The starting design is a nanobody of 116 residues with no reliably predicted place on its target, a DNA-binding phage zinc finger domain-containing protein from Lambovirus (the sequence may be just one domain). All structures and outcomes here come from computer models, not from measurements.

Target sequence: MQQDVINVTCPRCKARPGEQCGGRAKLDMAGNRIHAARASRYCEAFNLAVDAWGHLKISAENVSLGQTDPKRIAYHREQFSKKMDKVRALI

Starting nanobody: EVQLVESGGGLVQAGGSLGLSCSASGLFLFVLASGWYRQAPGKQREFVARISIGGDTKYADTVKGRFTISRDNAKNTVYLQMNSLKPEDTAVYYCSSTNFNGYTYWGQGTLVTVSS

Here is the predicted structure of the unmutated complex.
């Protein structure tokens, strides 16, 4: 999880993906200079992605068990799509 | 471009062990799931194991208790440890990864041969 923080834009210093933060940023475990705000944004995006996957997994599991209620499947797929849109906006 | 490369295949005696690796190259943020499939000659590709972004794992019944999937996010690498191998495990093993758009990428495969 923490190894990928450098791959999101920093909301504080606007460092681009792959660029280290400037100023008084702290070193992470990989030796990259990372502002706390950047790490927080990454964690928010990661948690949304985990939650989104949970919905996609539930949708697939329902189909596998022969539960084919279209409204339940559509709900979980909609939640997956909405949360992944938020992930894409954060990163 | 995202590329998946399997390694670790080879010849092993029945009852032996073998570890497979799947390395991903390219910028690869938020892999939702990674897994292993296999295809024996003349048969359809079948599911072997999957590991999800949250750490949950799933295995085919035929490999449960013998195979273990794991992931090293720092190296963008997924592993399949195969123990207690049987001749029926002989197949080309493919790794897969599903990105955050729901699109699934496949590697080229690595051959595992288990001899009696």
């Amino acid at each position: 999880m923490q190894q990928d923080v450098i791959n999101v834009t920093c909301p504080r210093c606007k460092a681009r993906p792959g660029e280290q933060c400037g100023g008084r940023a702290k070193l992470d475990m990989a030796g990259n200079r990372i502002h706390a705000a950047r790490a927080s944004r990454y964690c928010e995006a990661f948690n949304l992605a985990v939650d989104a996957w949970g919905h996609l997994k539930i949708s697939a599991e329902n189909v596998s068990l022969g539960q084919t209620d279209p409204k339940r499947i559509a709900y979980h797929r909609e939640q997956f799509s909405k949360k992944m849109d938020k992930v894409r906006a954060l990163i | 471009e995202v590329q998946l490369v399997e390694s670790g295949g080879g010849l092993v005696q029945a009852g032996g062990s073998l570890g497979l690796s799947c390395s991903a190259s390219g910028l690869f943020l938020f892999v939702l799931a990674s897994g292993w499939y296999r295809q024996a000659p003349g048969k359809q590709r079948e599911f072997v194991a999957r590991i999800s972004i949250g750490g949950d794992t799933k295995y085919a019944d035929t490999v449960k208790g013998r195979f273990t999937i794991s992931r090293d996010n720092a190296k963008n690498t997924v592993y399949l440890q195969m123990n207690s191998l049987k001749p029926e495990d002989t197949a080309v093993y493919y790794c897969s990864s599903t990105n955050f758009n729901g699109y699934t990428y496949w590697g080229q495969g690595t051959l595992v041969t288990v001899s009696s």

Residues are numbered sequentially along each chain, not by an antibody scheme. Each step mutates the parent, the best design so far, and is ranked against it.

## Step 1: N101G

What happens when N101 in the binder's CDR3 loses its side chain? With the parent's pose unsettled, it has no known partners.

N101G ranks lower and is dropped. The variant's pose is just as uncertain, so contacts cannot explain the result.

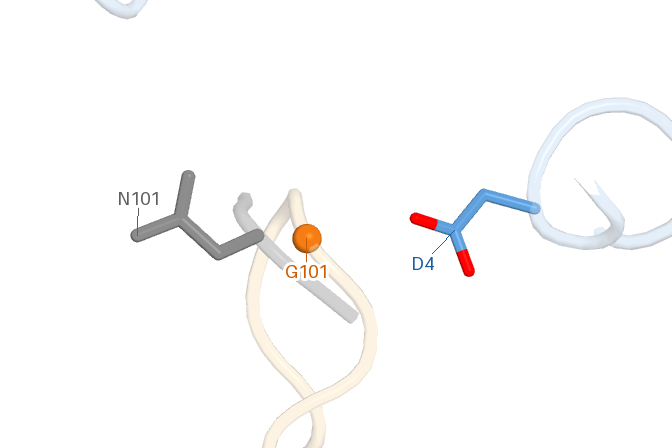
N101G near target D4, with the old binder laid onto the new pose, the old side chain in gray, the new in orange and target residues in blue. In every panel, a dashed line is a polar contact in that particular model; the description keeps to bonds found in a majority of the models.

## Step 2: G54D

How does the binder's CDR2 take a negative charge in place of G54, which has no dependable contacts?

G54D ranks higher and becomes the parent. The binder now has a defined pose, in which D54 forms a salt bridge with target K57. Pairing with this helical lysine probably helps fix the binder's position.

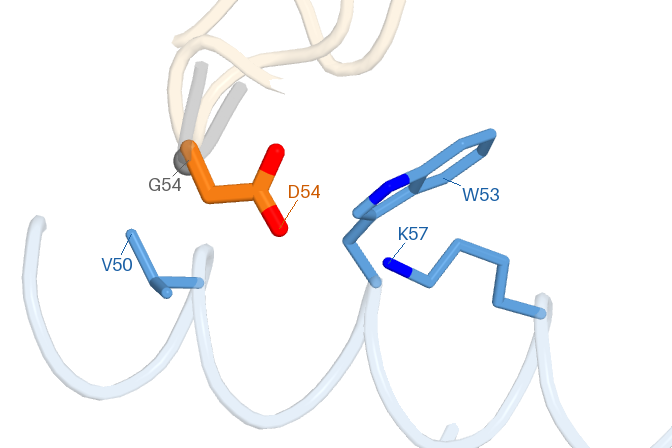
G54D with target V50, W53 and K57.

## Step 3: F30V and I53L

What if two hydrophobic side chains change shape together? Binder F30, in CDR1, rests on target Y42, A45, F46, A49 and V87, while I53, in CDR2, lies against target F46, A49, V50 and W53.

The pair ranks far lower, and the pose becomes uncertain. Valine has less reach than phenylalanine and leucine branches differently from isoleucine, so either could spoil the fit.

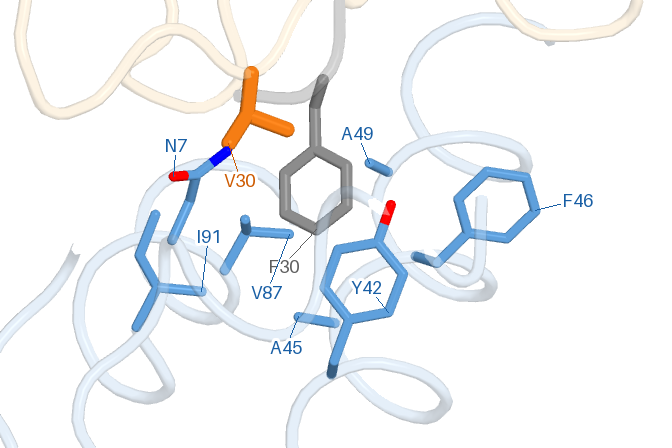
F30V with target residues including Y42, F46, A49 and V87.

## Step 4: A33D and F100I

Can the binder trade A33 for an acid and F100 for a branched chain? A33, in CDR1, touches target W53, and F100, in CDR3, covers target M84, V87, R88 and I91.

This variant ranks much lower and has no settled pose. A charge against tryptophan could be costly, as could losing a broad ring, but the effects cannot be separated.

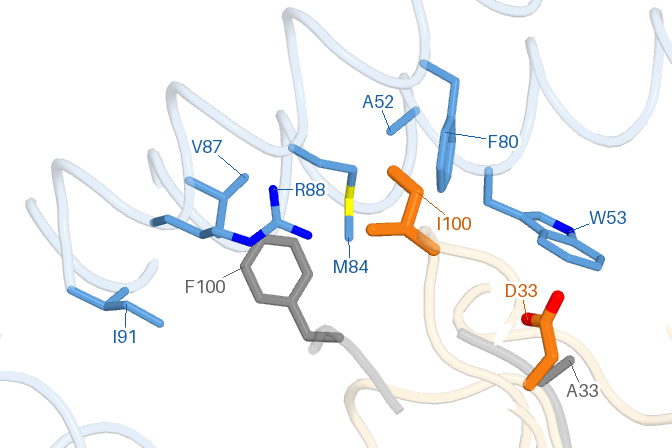
F100I and A33D, laid onto the earlier design's pose, with target residues including W53, M84, V87 and I91.

## Step 5: L32A

What does shortening L32 do? This CDR1 leucine sits among target W53, F80 and M84.

The ranking falls sharply with L32A, and the model no longer places the binder with confidence. Alanine probably leaves a gap in this hydrophobic cluster.

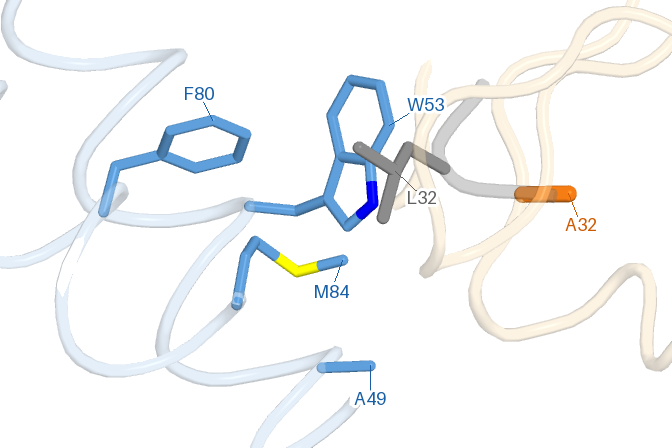
L32A with target A49, W53, F80 and M84.

## Step 6: D54A

How does a methyl group compare with binder D54, which pairs with target K57?

D54A ranks lower, and its pose is unresolved. Alanine, like the original glycine, cannot form a salt bridge, which suggests that aspartate contributes through its charge.

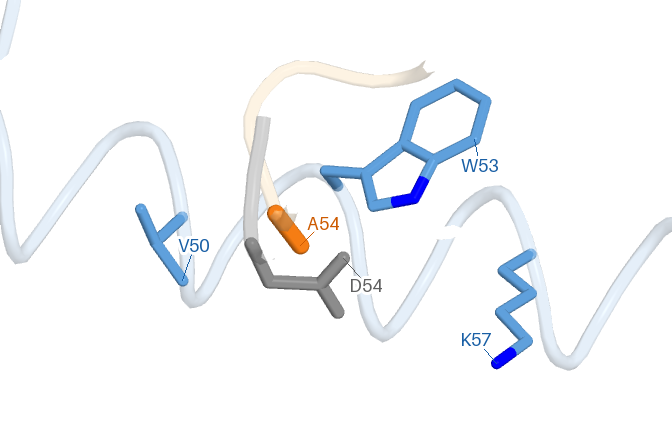
D54A with target V50, W53 and K57.

## Step 7: L32D

What if binder L32, in contact with target W53, F80 and M84, becomes an acid with similar branching?

L32D ranks far below the parent, with no dependable pose. Burying a carboxylate among these side chains would strip away its water without supplying a counter-charge.

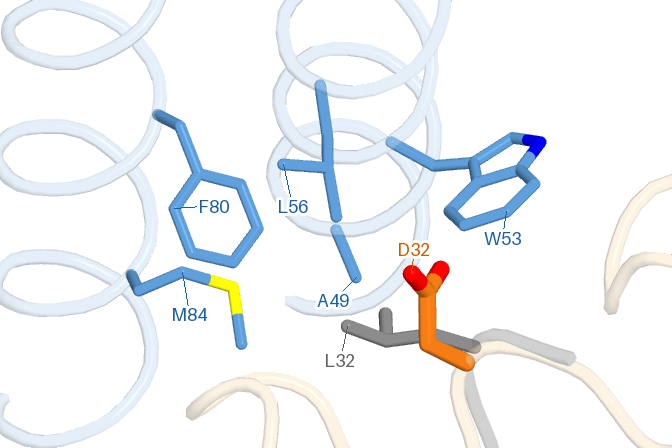
L32D, laid onto the earlier design's pose, with target residues including W53, F80 and M84.

## Step 8: L32F

How does an aromatic ring fare where binder L32 meets target W53, F80 and M84?

It ranks much lower, again without a clear pose. With smaller, charged and larger replacements all losing, the site seems to need leucine's shape as well as its hydrophobicity.

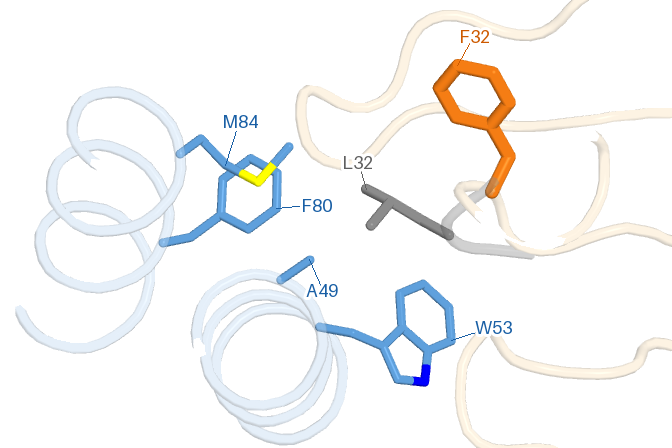
L32F, laid onto the earlier design's pose, with target A49, W53, F80 and M84.

## Step 9: D54E and K58Q

What comes of lengthening an acid and neutralizing a lysine in the binder's CDR2? D54 bridges to target K57, while binder K58 has no lasting target contact.

Together the mutations rank lower and leave the pose in doubt. Glutamate may position its charge less well, though K58Q could also be responsible.

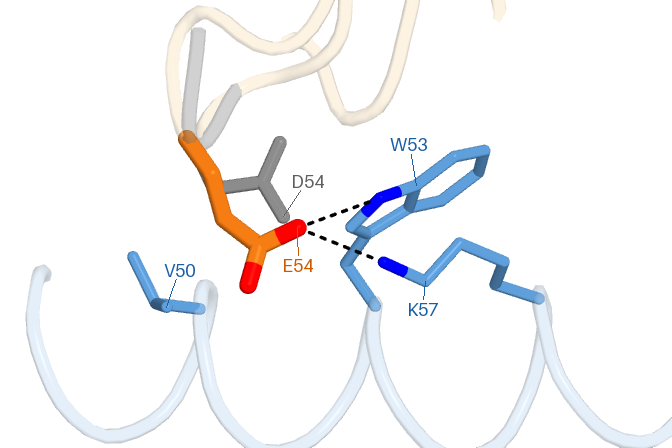
D54E with target V50, W53 and K57.

## Step 10: N101W

What does tryptophan do in place of binder N101, which only grazes target R88?

N101W ranks far higher and is the new parent. W101 lies against R88 and I91 at the end of the target chain, where its broad ring plausibly covers nonpolar surface that asparagine could not.

Other contacts shift too. Binder F30 trades target A45 and F46 for N7 and V8, binder L29 leaves V8, and binder F100 reaches target A49.

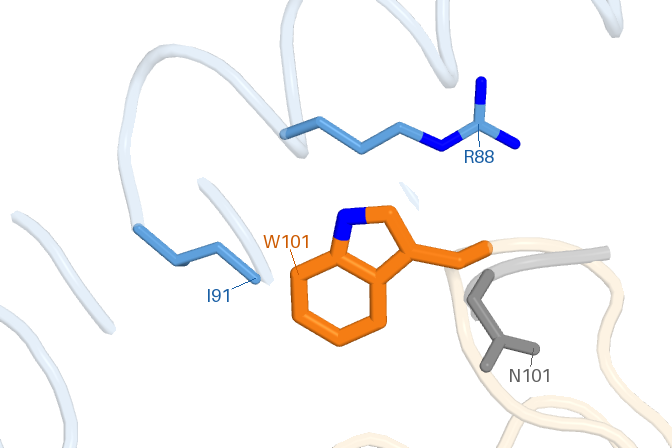
N101W with target R88 and I91.

## Step 11: L29F and F100V

What if CDR1 gains a ring while CDR3 gives one up? Binder L29 touches target D4 and N7. Binder F100 contacts target A49, M84, V87 and I91, with a backbone hydrogen bond to R88.

The combination ranks far lower and loses its defined pose. Crowding at 29, thinner packing at 100, or both could be the cause.

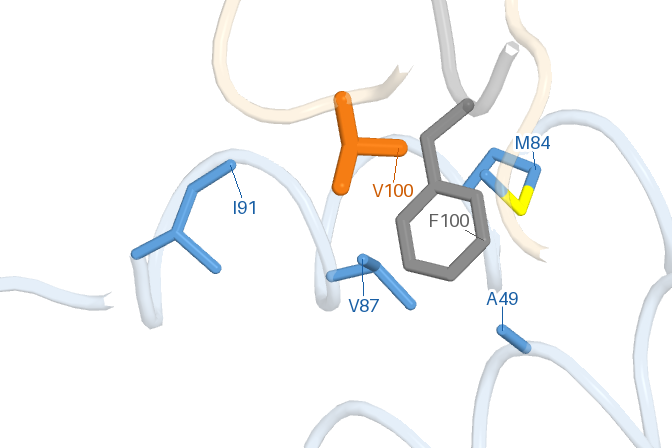
F100V with target A49, M84, V87 and I91.

## Step 12: L29T and W101Y

How do two smaller, hydroxyl-bearing residues compare? Binder L29 lies against target D4 and N7, and binder W101 against target R88 and I91.

This variant ranks higher, so both mutations are carried forward. T29 keeps only N7, while Y101 retains R88 and I91. Threonine may suit its polar surroundings and tyrosine may provide enough ring surface, but neither can be credited alone.

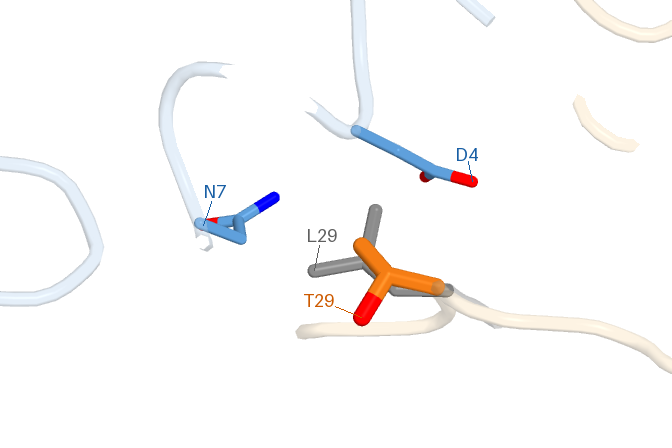
L29T with target D4 and N7.

## Step 13: F100V

What does F100V do by itself? In the parent, binder F100 spans target A49, M84, V87 and I91 and makes a backbone hydrogen bond to R88.

Alone, it ranks lower. V100 keeps that bond but packs only against M84, apparently too short to span the patch. CDR1 also shifts: T29 leaves target N7, and F30 moves from target D4 toward A45 and F46.

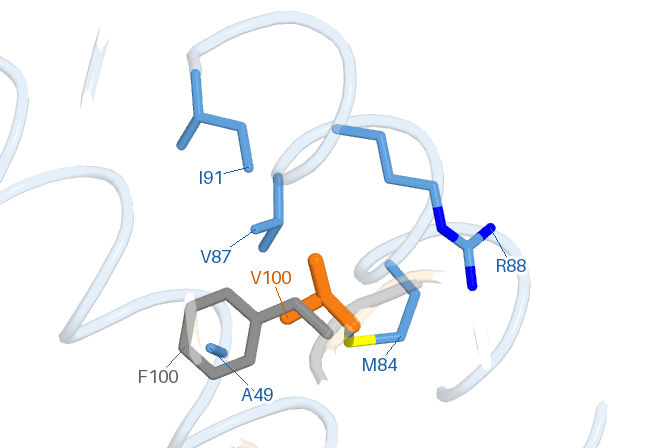
F100V with target A49, M84, V87, R88 and I91.

## Step 14: D56S

Binder D56, in CDR2, forms its own salt bridge with target K57. With D54 close by, what happens if it becomes serine?

D56S ranks far lower. S56 merely brushes target W53 and K57. Binder D54 gains contact with W53, but A33 loses it, and CDR1 loosens around target D4 and N7. The charge at 56 seems to do work that D54 cannot cover alone.

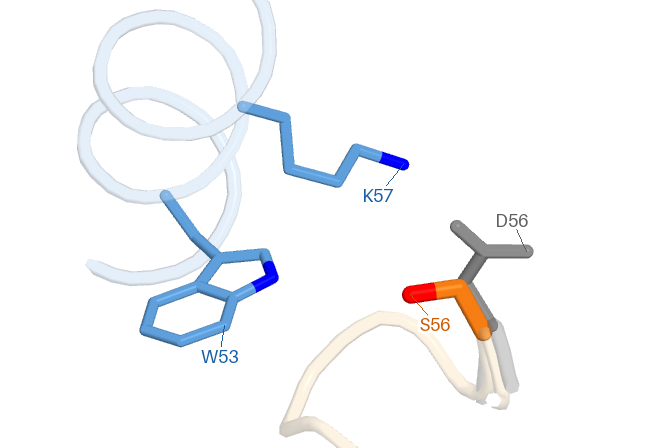
D56S with target W53 and K57.

## Step 15: Y101D

Binder Y101 rests on target R88 and I91. How does an acid fare beside that arginine?

The design ranks much lower with Y101D. D101 makes a backbone hydrogen bond to R88, but no salt bridge, and the packing is gone. In CDR1, L27 and F28 take over from T29 and F30 at target N7 and D4. Nonpolar surface appears more useful at 101 than opposite charge.

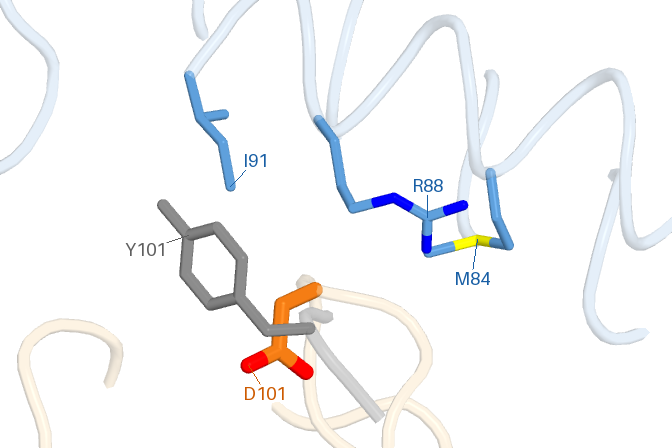
Y101D with target M84, R88 and I91.

## Step 16: Y101H

What about a different ring, histidine, where binder Y101 meets target R88 and I91?

Y101H ranks far beneath the parent. H101 hardly reaches R88 and misses I91, while binder F30 slides from target D4 and N7 toward A45 and F46. Histidine is probably too small and polar to stand in for tyrosine or tryptophan.

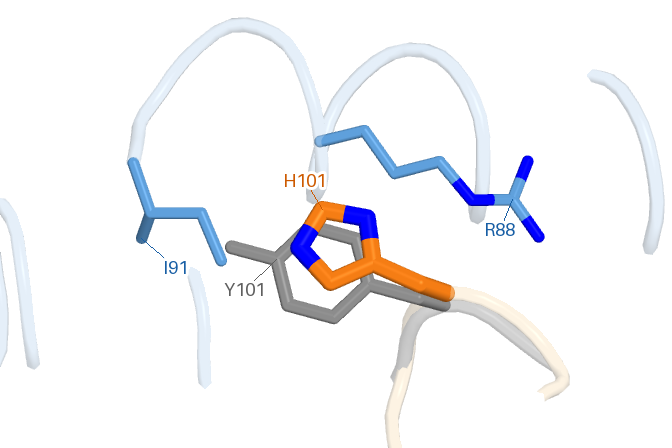
Y101H with target R88 and I91.

## Step 17: A33W

Binder A33 touches target W53. What follows if it becomes a tryptophan too?

A33W ranks far lower. W33 still contacts W53, and binder D54 gains a hydrogen bond to it. However, binder L32 loses W53, D56 loses its salt bridge to target K57, and F30 loses its backbone bond to target D4. The added bulk seems to displace useful neighbors.

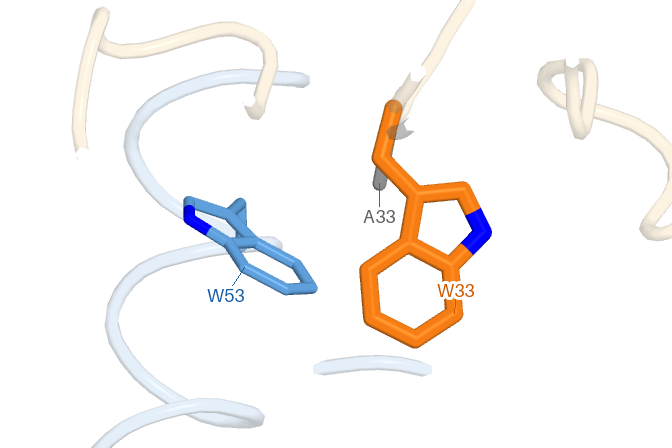
A33W with target W53.

## Step 18: F28Y and F100V

How does F100V fare alongside a hydroxyl added at 28 in CDR1? Binder F28 has no consistent target contact, while F100 covers target A49, M84, V87 and I91 and bonds to R88 through the backbone.

The pair ranks lower. Y28 reaches target P17 and G18, but V100 again keeps just M84 and the backbone bond, and CDR1 shifts as in step 13. The resemblance suggests that valine drives the loss and Y28 does not make up for it.

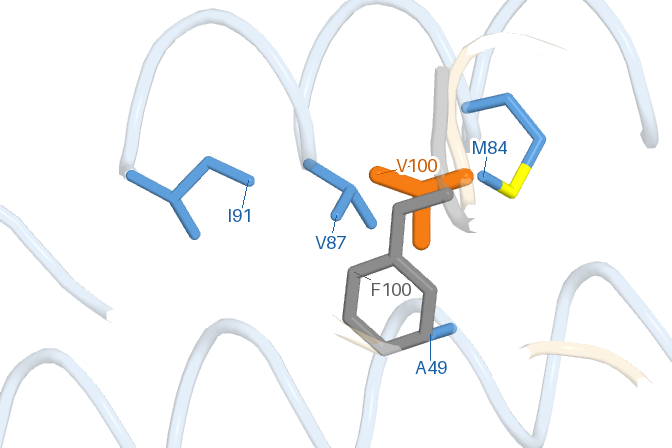
F100V with target A49, M84, V87 and I91.

## Step 19: F30M

How does a flexible chain compare with the ring of binder F30? It lies against target D4, N7, V8, Y42 and I91, with a backbone hydrogen bond to D4.

F30M ranks lower. M30 keeps most of these partners but loses N7 and the hydrogen bond. A rigid ring may hold this stretch of CDR1 in place better.

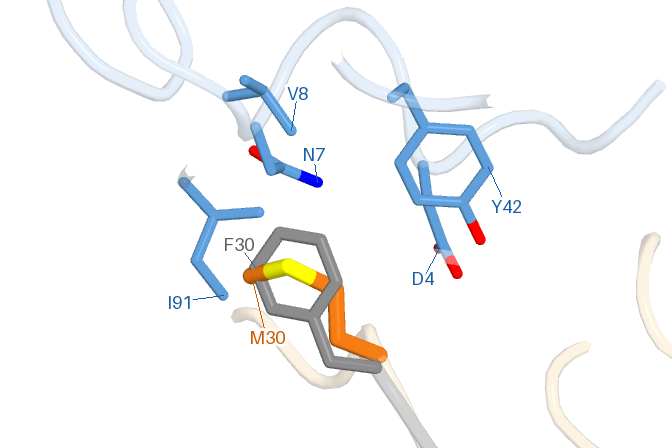
F30M with target D4, N7, V8, Y42 and I91.

## The best design

The best design comes from step 12 and differs from the start by L29T, G54D and N101Y. It ranks far higher than the starting nanobody, and its predicted interface is moderately confident.

Final nanobody: EVQLVESGGGLVQAGGSLGLSCSASGLFTFVLASGWYRQAPGKQREFVARISIDGDTKYADTVKGRFTISRDNAKNTVYLQMNSLKPEDTAVYYCSSTNFYGYTYWGQGTLVTVSS

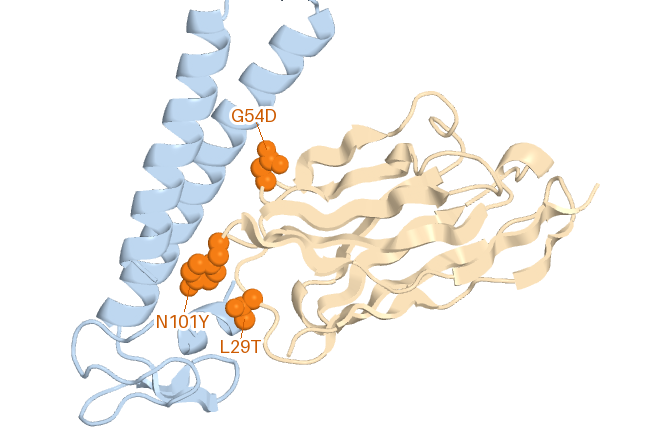
The final complex, with the target in pale blue, the binder in pale orange and side chains that differ from the start as orange spheres.

## What this target wants

The predictions favor closely fitted hydrophobic side chains on the target's helices. At binder position 32, that means leucine against target W53, F80 and M84. Phenylalanine is preferred at 30, beside target V8 and Y42, and at 100, across target A49, M84, V87 and I91. Position 101 does best with tyrosine or tryptophan against target R88 and I91, and position 33 with a small alanine beside target W53.

The favored charges are aspartates at binder positions 54 and 56, paired with target K57. Binder I53 and T29 also touch the target, but their positions were changed only alongside others, so their needs are less clear. Untested contacts include binder R50 and S52 with target W53, and framework N73 and N76 with target Q3.

The models argue against neutralizing either aspartate, putting an acid at 32 or 101, adding bulk at 32 or 33, and swapping the rings at 30, 100 and 101 for aliphatic or small polar side chains.